# Fitting a nanobody to a Cohnella LytTR protein

The target is a LytTR family transcriptional regulator DNA-binding domain-containing protein from Cohnella. The site spans several strands, their neighbouring loops and part of a helix. None of the nanobodies described here has been made or assayed, so all structures and binding effects are predictions.

Target sequence: MNQPVTRDRNNNSEVIMMDMEDVLYIQTEDGAVVFHTPEGSFYPLIPSLSMYAKHTEALGFEKLDRTNLVNMKKVKEFDLKHGLVYFEEQISSNSRSQSAIVAFMNIGKLKEMIMTWIERNTK

Starting nanobody: EVQLVESGGGLVQAGGSLRLSCAASGFNSNNNRNTWYRQAPGKEREWVAAINYGGDFYYADSVKGRFTISRDNSKNTVYLQMNSLKPEDTAVYYCNVLARYRGLGYQSYWGQGTQVTVSS

This is the structural model for those sequences.
Amino acid sequence: MNQPVTRDRNNNSEVIMMDMEDVLYIQTEDGAVVFHTPEGSFYPLIPSLSMYAKHTEALGFEKLDRTNLVNMKKVKEFDLKHGLVYFEEQISSNSRSQSAIVAFMNIGKLKEMIMTWIERNTK
Amino acid sequence: EVQLVESGGGLVQAGGSLRLSCAASGFNSNNNRNTWYRQAPGKEREWVAAINYGGDFYYADSVKGRFTISRDNSKNTVYLQMNSLKPEDTAVYYCNVLARYRGLGYQSYWGQGTQVTVSS
């Protein structure tokens, strides 16, 4: 599934088509919807987290916090204490790796699902 | 350099109140998750209250209705108002910030902790 995105939060740059399977997570940040990828951040032309939740469910995206959608096919590690998922297998000291928040109220409900995806993704 | 300075702990009788403060420097708290944790002797550190970026407030069931987390962005300070304190609230309270750097991920920063002791 491809979505039109730009590199500029104000959409003043070239539009490219992004394959949603390459997206690590989607995050609302300061009033914008941001697609986070290994190649950096992109801004979709349609900034609606709820629309992407509906359209990416079949691709394995899950809402781990009210402000995000996470591509569970890309999750490699879970820091239960801080409620963070990572997209690389981490030695716990690498704070520069991209991560997404898991809401504290939902950690108990989501832990088994997250760990199941991690096991699948790290075989 | 990111620094967190906690204050406001102390000894208080059951039913009393304390206000903890966590003053932060070196980052913008608008894009951070601010969390109070506590650790009682012989127990694991547990989260107590949090402000997510986006403004949502979360409370552990054990403190809901008694504790209030708040943030003053002009002072880069997060507060924990603790009312109706009970002996089981006795712990070292820690301020944690998950700060977003360079648009990539989160770094976790901890304060030194402040002791809260609630006597019966």
């Amino acid at each position: 599934m491809n979505q039109p995105v730009t590199r500029d939060r104000n959409n003043n740059s070239e539009v490219i088509m992004m394959d949603m399977e390459d997206v690590l997570y989607i995050q609302t940040e300061d009033g914008a919807v941001v697609f986070h990828t290994p190649e950096g951040s992109f801004y979709p032309l349609i900034p609606s987290l709820s629309m992407y939740a509906k359209h990416t469910e079949a691709l394995g995206f899950e809402k781990l916090d009210r402000t995000n959608l996470v591509n569970m096919k890309k999750v490699k590690e879970f820091d239960l204490k801080h409620g963070l998922v990572y997209f690389e297998e981490q030695i716990s000291s690498n704070s520069r790796s991209q991560s997404a928040i898991v809401a504290f109220m939902n950690i108990g409900k989501l832990k088994e699902m997250i760990m199941t995806w991690i096991e699948r993704n790290t075989k | 350099e990111v620094q967190l300075v906690e204050s406001g702990g102390g000894l208080v009788q059951a039913g009393g109140s304390l206000r903890l403060s966590c003053a932060a420097s070196g980052f913008n708290s608008n894009n951070n998750r601010n969390t109070w944790y506590r650790q009682a002797p012989g127990k694991e550190r547990e989260w107590v209250a949090a402000i997510n970026y986006g403004g949502d407030f979360y409370y552990a069931d054990s403190v809901k209705g008694r504790f209030t987390i708040s943030r003053d962005n002009s002072k880069n300070t997060v507060y924990l108002q603790m009312n109706s304190l009970k002996p089981e609230d006795t712990a070292v309270y820690y301020c944690n910030v998950l700060a977003r750097y360079r648009g990539l991920g989160y770094q976790s920063y901890w304060g030194q902790g402040t002791q809260v002791t609630v006597s019966s």

Numbering is sequential along each chain and follows no antibody scheme. Residues belong to the binder unless marked as the target's. Each candidate is compared with the parent sequence, the best design up to that point.

## CDR3 and its neighbours along the target's strands

What happens when G54Y, Y58F, G103D and Y106I are combined?

The result is a large predicted loss. In the parent sequence, Y106 of CDR3 rests against target L84, S99 and I101, while Y58 meets target M105. Isoleucine may be a poor replacement for a flat ring, but no reliable complex emerges, and any of the four substitutions could contribute.

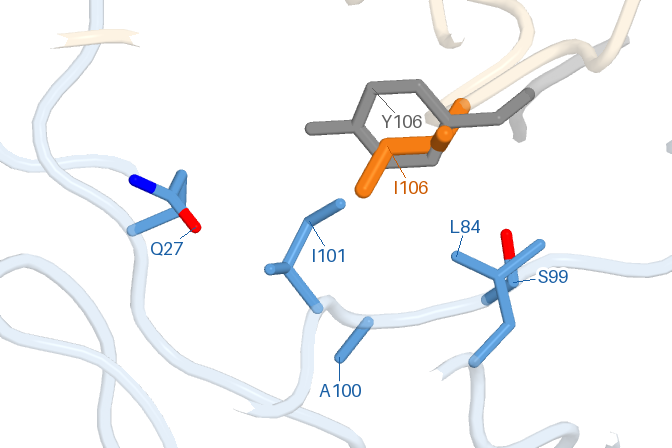
Y106I beside target L84, S99 and I101, with the old side chain gray, the new one orange and target residues blue. Each close-up shows one of several predicted models, with close polar atoms joined by dashes; only those that persist from model to model count as bonds in the text.

How do Y53D, N96E, G105K and S108R fare together?

Predicted binding is sharply reduced. All four add charge at uncharged positions, including Y53 against target I101 and S108, which hydrogen-bonds to target H82. The new arrangement is uncertain, but partly burying these charges could be costly.

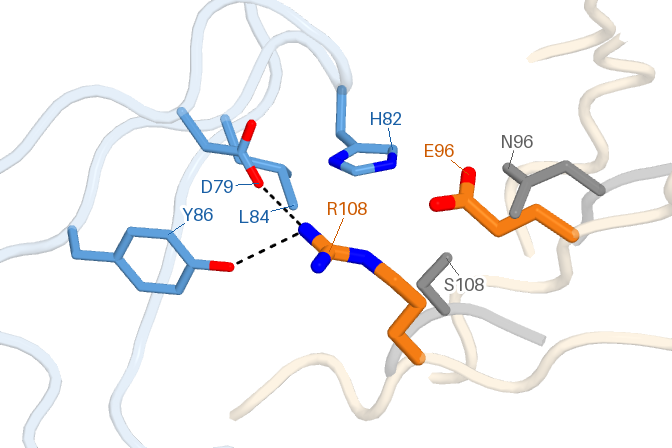
S108R and N96E near target D79, H82, L84 and Y86.

What is the effect of R102S with G105N?

The pair is predicted to be deleterious, and the nanobody cannot be placed with confidence. R102 has no lasting target partner, while G105 grazes target S97, Q98 and S99. The loop may need glycine's flexibility there, although the two effects cannot be separated.

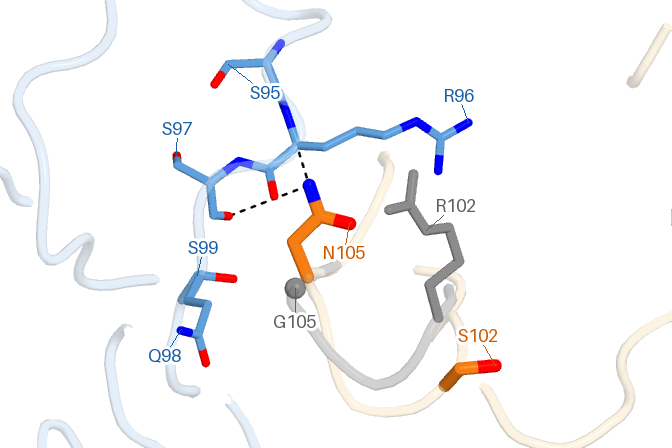
G105N and R102S alongside target residues S95 to S99.

What does G103S do alone?

It brings a predicted loss. G103 only brushes target H36 and S41, and the serine has no dependable placement, so the contacts do not explain the result.

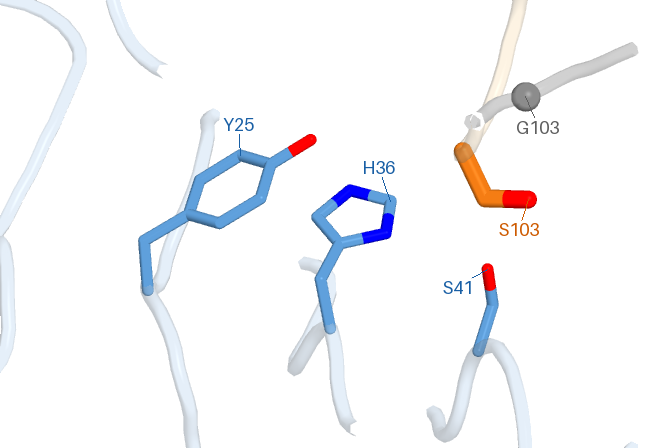
G103S with target Y25, H36 and S41.

## CDR1, CDR2 and CDR3 around target H82 and I101

What follows from N31I, R33Y, G103F and G105D?

Predicted binding is reduced, with no clear docking arrangement. In CDR1, N31 hydrogen-bonds to target D30, and R33 bonds to the backbone of target H82 while lying against target I101 and F104. Isoleucine has no polar side-chain group, and tyrosine may not reproduce arginine's flexible stem and bonding tip. The glycine replacements could also matter.

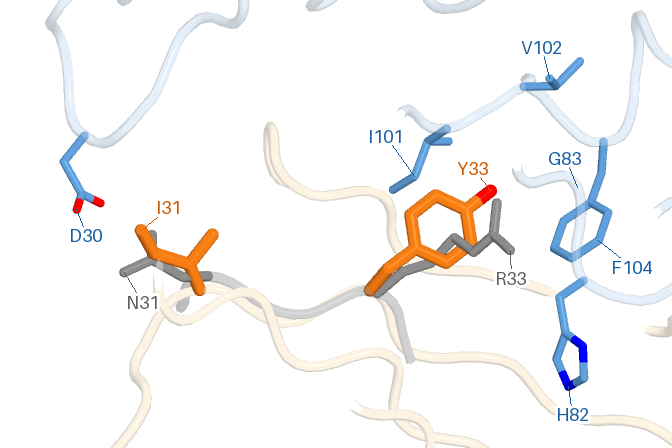
R33Y and N31I laid onto the parent's pose, near target D30, H82, I101 and F104.

How does the interface respond to Y106K?

This single substitution is predicted to be strongly deleterious. Y106 covers target L84, S99 and I101, and its backbone hydrogen-bonds to that serine. Lysine's contacts are unresolved, but a flexible, charged chain probably suits this largely nonpolar patch less well than a ring.

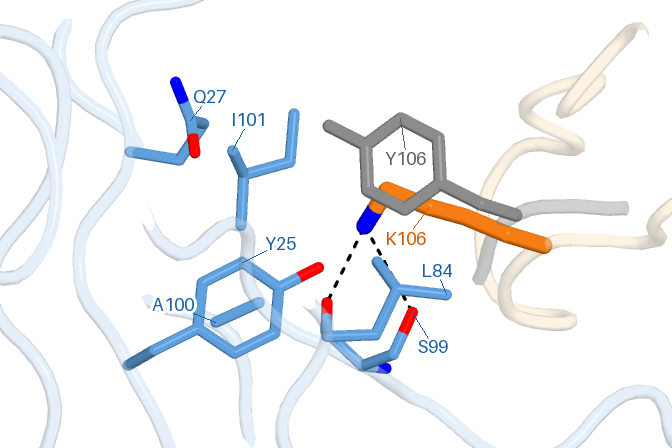
Y106K among target Y25, L84, S99 and I101.

What comes of A50T, Y53W, R100G and S108Y?

They produce a large predicted loss and no trustworthy pose. Glycine removes the R100 side chain, which forms a salt bridge with target E29 and hydrogen bonds with target Y25 and H36. The other substitutions add bulk against target F104, I101 and H82, so crowding is also plausible.

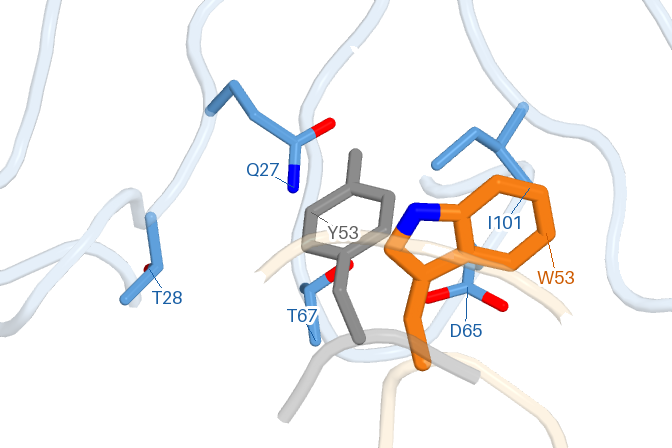
Y53W near target Q27, D65, T67 and I101.

What difference does S108T make?

Predicted binding is reduced. S108 sits against target H82 and hydrogen-bonds to it. Threonine keeps the hydroxyl but adds a methyl group that might disturb the fit, though the model is too uncertain to show this. The starting design remains the parent sequence.

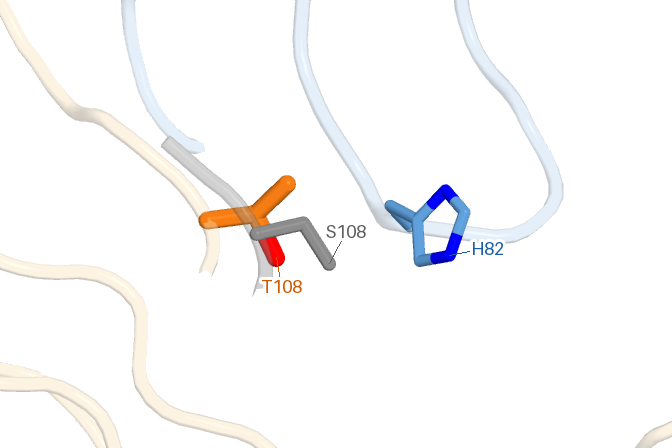
S108T next to target H82.

## The loops facing target S99 and D65

What happens with L104G and Y106H together?

The pair gives a predicted gain and is carried forward. G104 gives up leucine's contact with target Q98, keeps the backbone hydrogen bond to target Y25 and adds a backbone-to-backbone bond with target S99. H106 still lies against target L84 and S99 and hydrogen-bonds to the latter.

Closer pairing with this strand may outweigh what disappears: contact with target I101 from both position 106 and R33, and the hold of S108 on target H82. Neither substitution can be credited alone.

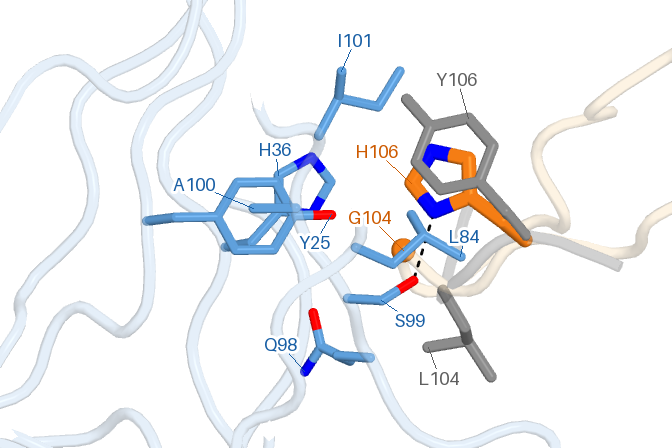
Y106H and L104G with target Y25, L84, Q98 and S99.

How does N52H affect the design?

It is predicted to be neutral and is not kept. This CDR2 position trades a hydrogen bond to target D65 for packing against target I101. Elsewhere, framework Y37 gains a bond to the backbone of target K81, and H106 loses its packing with target S99. The exchanges appear to balance.

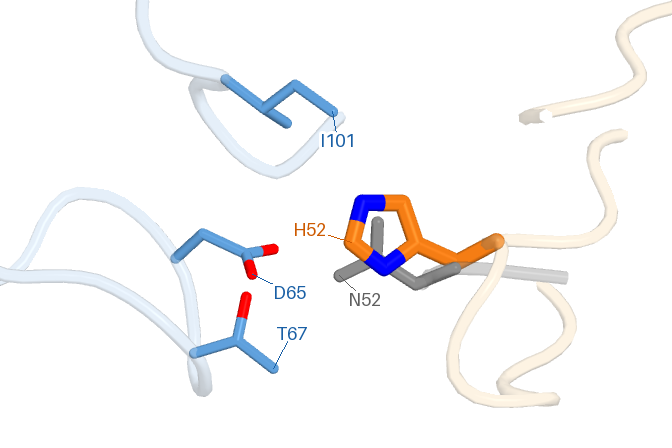
N52H near target D65, T67 and I101.

What do N31I, G54D, D56T and G104P do as a set?

Predicted binding is greatly reduced, and the complex is poorly defined. The side chains that hydrogen-bond to target D30 (N31) and form a salt bridge with target R66 (D56) are both gone. Proline also constrains the backbone where G104 bonds to target Y25 and S99. Any of these could contribute.

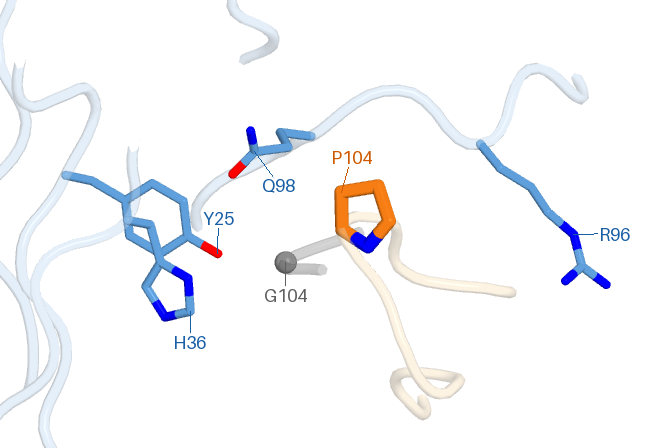
G104P beside target Y25, H36, R96 and Q98.

## The CDR3 tip and flanking contacts

What is the outcome of Y53R, Y58W, R100Y and Y101W?

This candidate shows a large predicted loss, with no reliable geometry. Tyrosine cannot replace the salt bridge from R100 to target E29, which is one possible cause. The other substitutions alter side chains resting on target I101, M105 and R96.

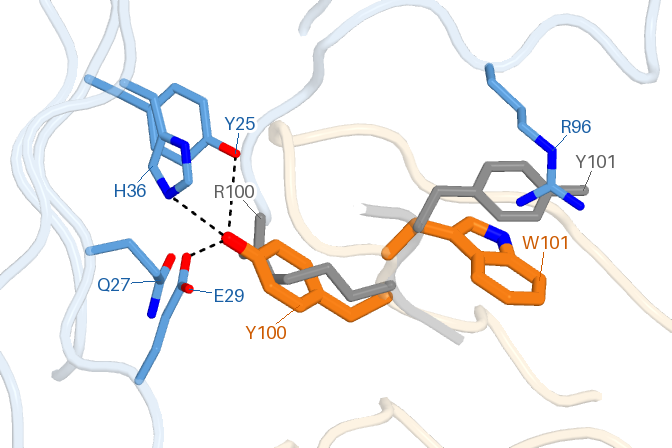
R100Y and Y101W with target Y25, Q27, E29 and R96.

How does Y101V paired with G104P fare?

The combination is predicted to be deleterious. V101 loses tyrosine's contact with target R96. P104 leans on target R96 and Q98 but lacks glycine's backbone bonds to target Y25 and S99, and N31 loses its bond to target D30. Proline has no backbone NH to donate, and its new packing may not repay the missing bonds.

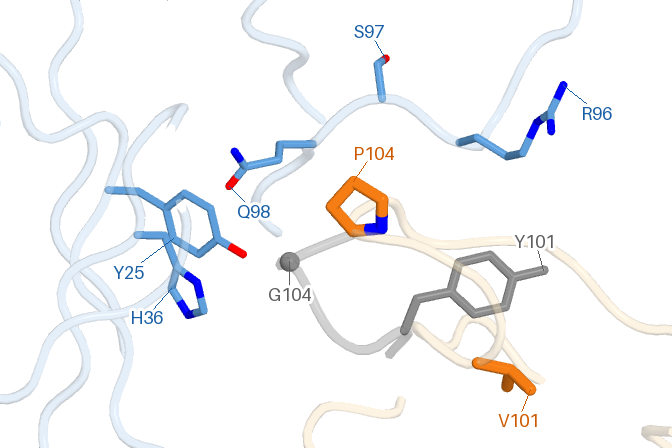
G104P and Y101V near target Y25, R96 and Q98.

What results from N31L, G54A, Y59W and H106R?

A large predicted loss follows. Leucine cannot make the side-chain bond from N31 to target D30, and arginine replaces the compact ring against target L84 and S99. The new contacts are unknown, but the outcome echoes Y106K and suggests that a long, positive side chain fits poorly here.

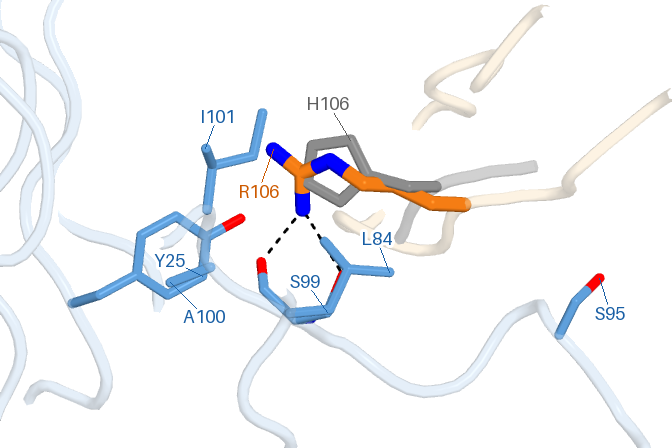
H106R among target L84, S95, S99 and I101.

What does Y101N do by itself?

Predicted binding is improved, and N101 joins the parent sequence. Where tyrosine rests on target R96, asparagine hydrogen-bonds to the backbone of target S95. Y37 also gains a bond to the backbone of target K81. A short amide seems well matched to the polar backbone of this target loop.

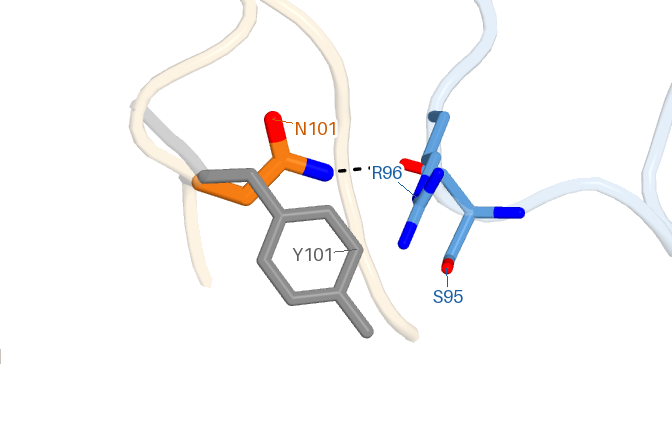
Y101N beside target S95 and R96.

## Around target F104 and R96

What happens when R33I accompanies G105L?

The pair is predicted to be strongly deleterious and yields no convincing complex. Isoleucine might still touch target F104, but it cannot reproduce the side-chain bond from R33 to the backbone of target H82. Leucine may also crowd the stretch from target S95 to S99, which G105 only skims.

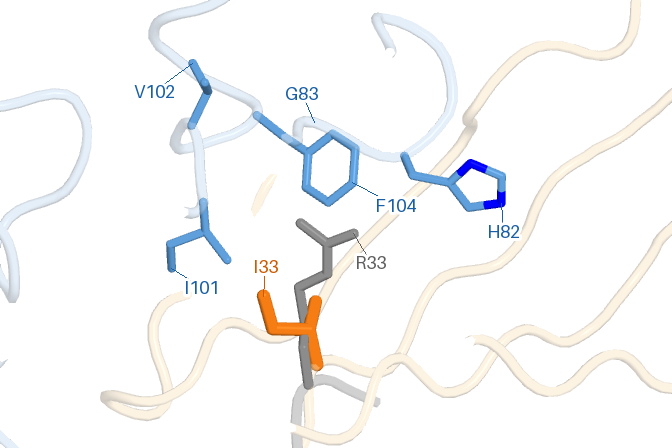
R33I with target H82, I101, V102 and F104.

What does G103S do in the current parent sequence?

Predicted binding is essentially unchanged, so this candidate is set aside. Serine, like glycine, only grazes target R96 and Q98. Framework W47 gains contact with target M105, and H106 adds a backbone bond to target S99, without a net benefit. The contrast with the earlier G103S loss suggests that the surrounding loop sequence matters.

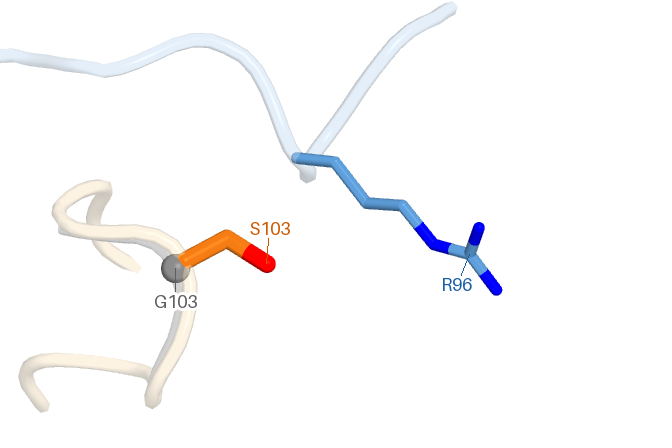
G103S next to target R96.

How do N32D, N52D, Y53S and G103S fare together?

They are predicted to be beneficial, and all four are kept. D52 exchanges asparagine's bond to target D65 for packing against target F104 and a bond to its backbone, despite the nearby like charge of target D65. S53 keeps contact with target I101, S103 settles against target R96, and D32 remains without a steady partner.

R33 now reaches target I101 and the backbone of target V102, and N31 bonds to the backbone of target T28. Meanwhile T35, Y37 and W110 lose contacts with target F104, K81 and H82, respectively. The new backbone bonds may drive the gain, but it cannot be assigned to one substitution.

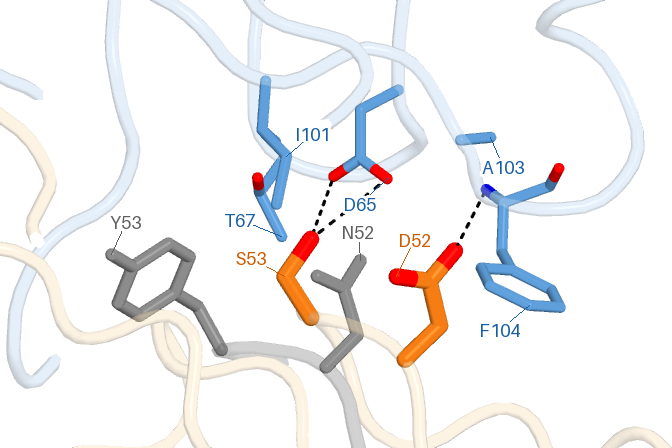
N52D and Y53S near target D65, T67, I101 and F104.

## The whole interface

The best design carries N32D, N52D, Y53S, Y101N, G103S, L104G and Y106H. Its predicted binding is greatly improved over the start, and its interface is modelled with confidence.

Final sequence: EVQLVESGGGLVQAGGSLRLSCAASGFNSNNDRNTWYRQAPGKEREWVAAIDSGGDFYYADSVKGRFTISRDNSKNTVYLQMNSLKPEDTAVYYCNVLARNRSGGHQSYWGQGTQVTVSS

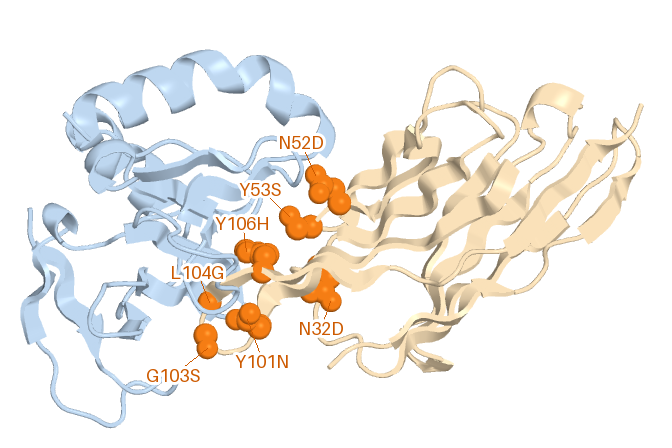
The final complex, with the target pale blue, the binder pale orange and side chains that differ from the start as orange spheres.

The predictions favor a CDR3 that hydrogen-bonds closely to the target's strands and adjoining loop. That means arginine at 100 for target E29, Y25 and H36, a short amide at 101 for the backbone of target S95, glycine at 104 for backbone pairing with target S99, and a compact polar ring at 106 against target L84 and S99.

Elsewhere, the favored design surrounds target F104 and M105 with W47, A50 and Y58, and sets L98 against target L84 and I101. R33 and D52 combine packing with bonds to the target backbone, while acidic D56 pairs with target R66.

The clearest substitutions to avoid are lysine at 106 and threonine at 108, each a predicted loss on its own in the starting design. Proline at 104 and replacements of N31, R33, R100 or G105 also accompany predicted losses, but always alongside other changes, so those warnings are less certain.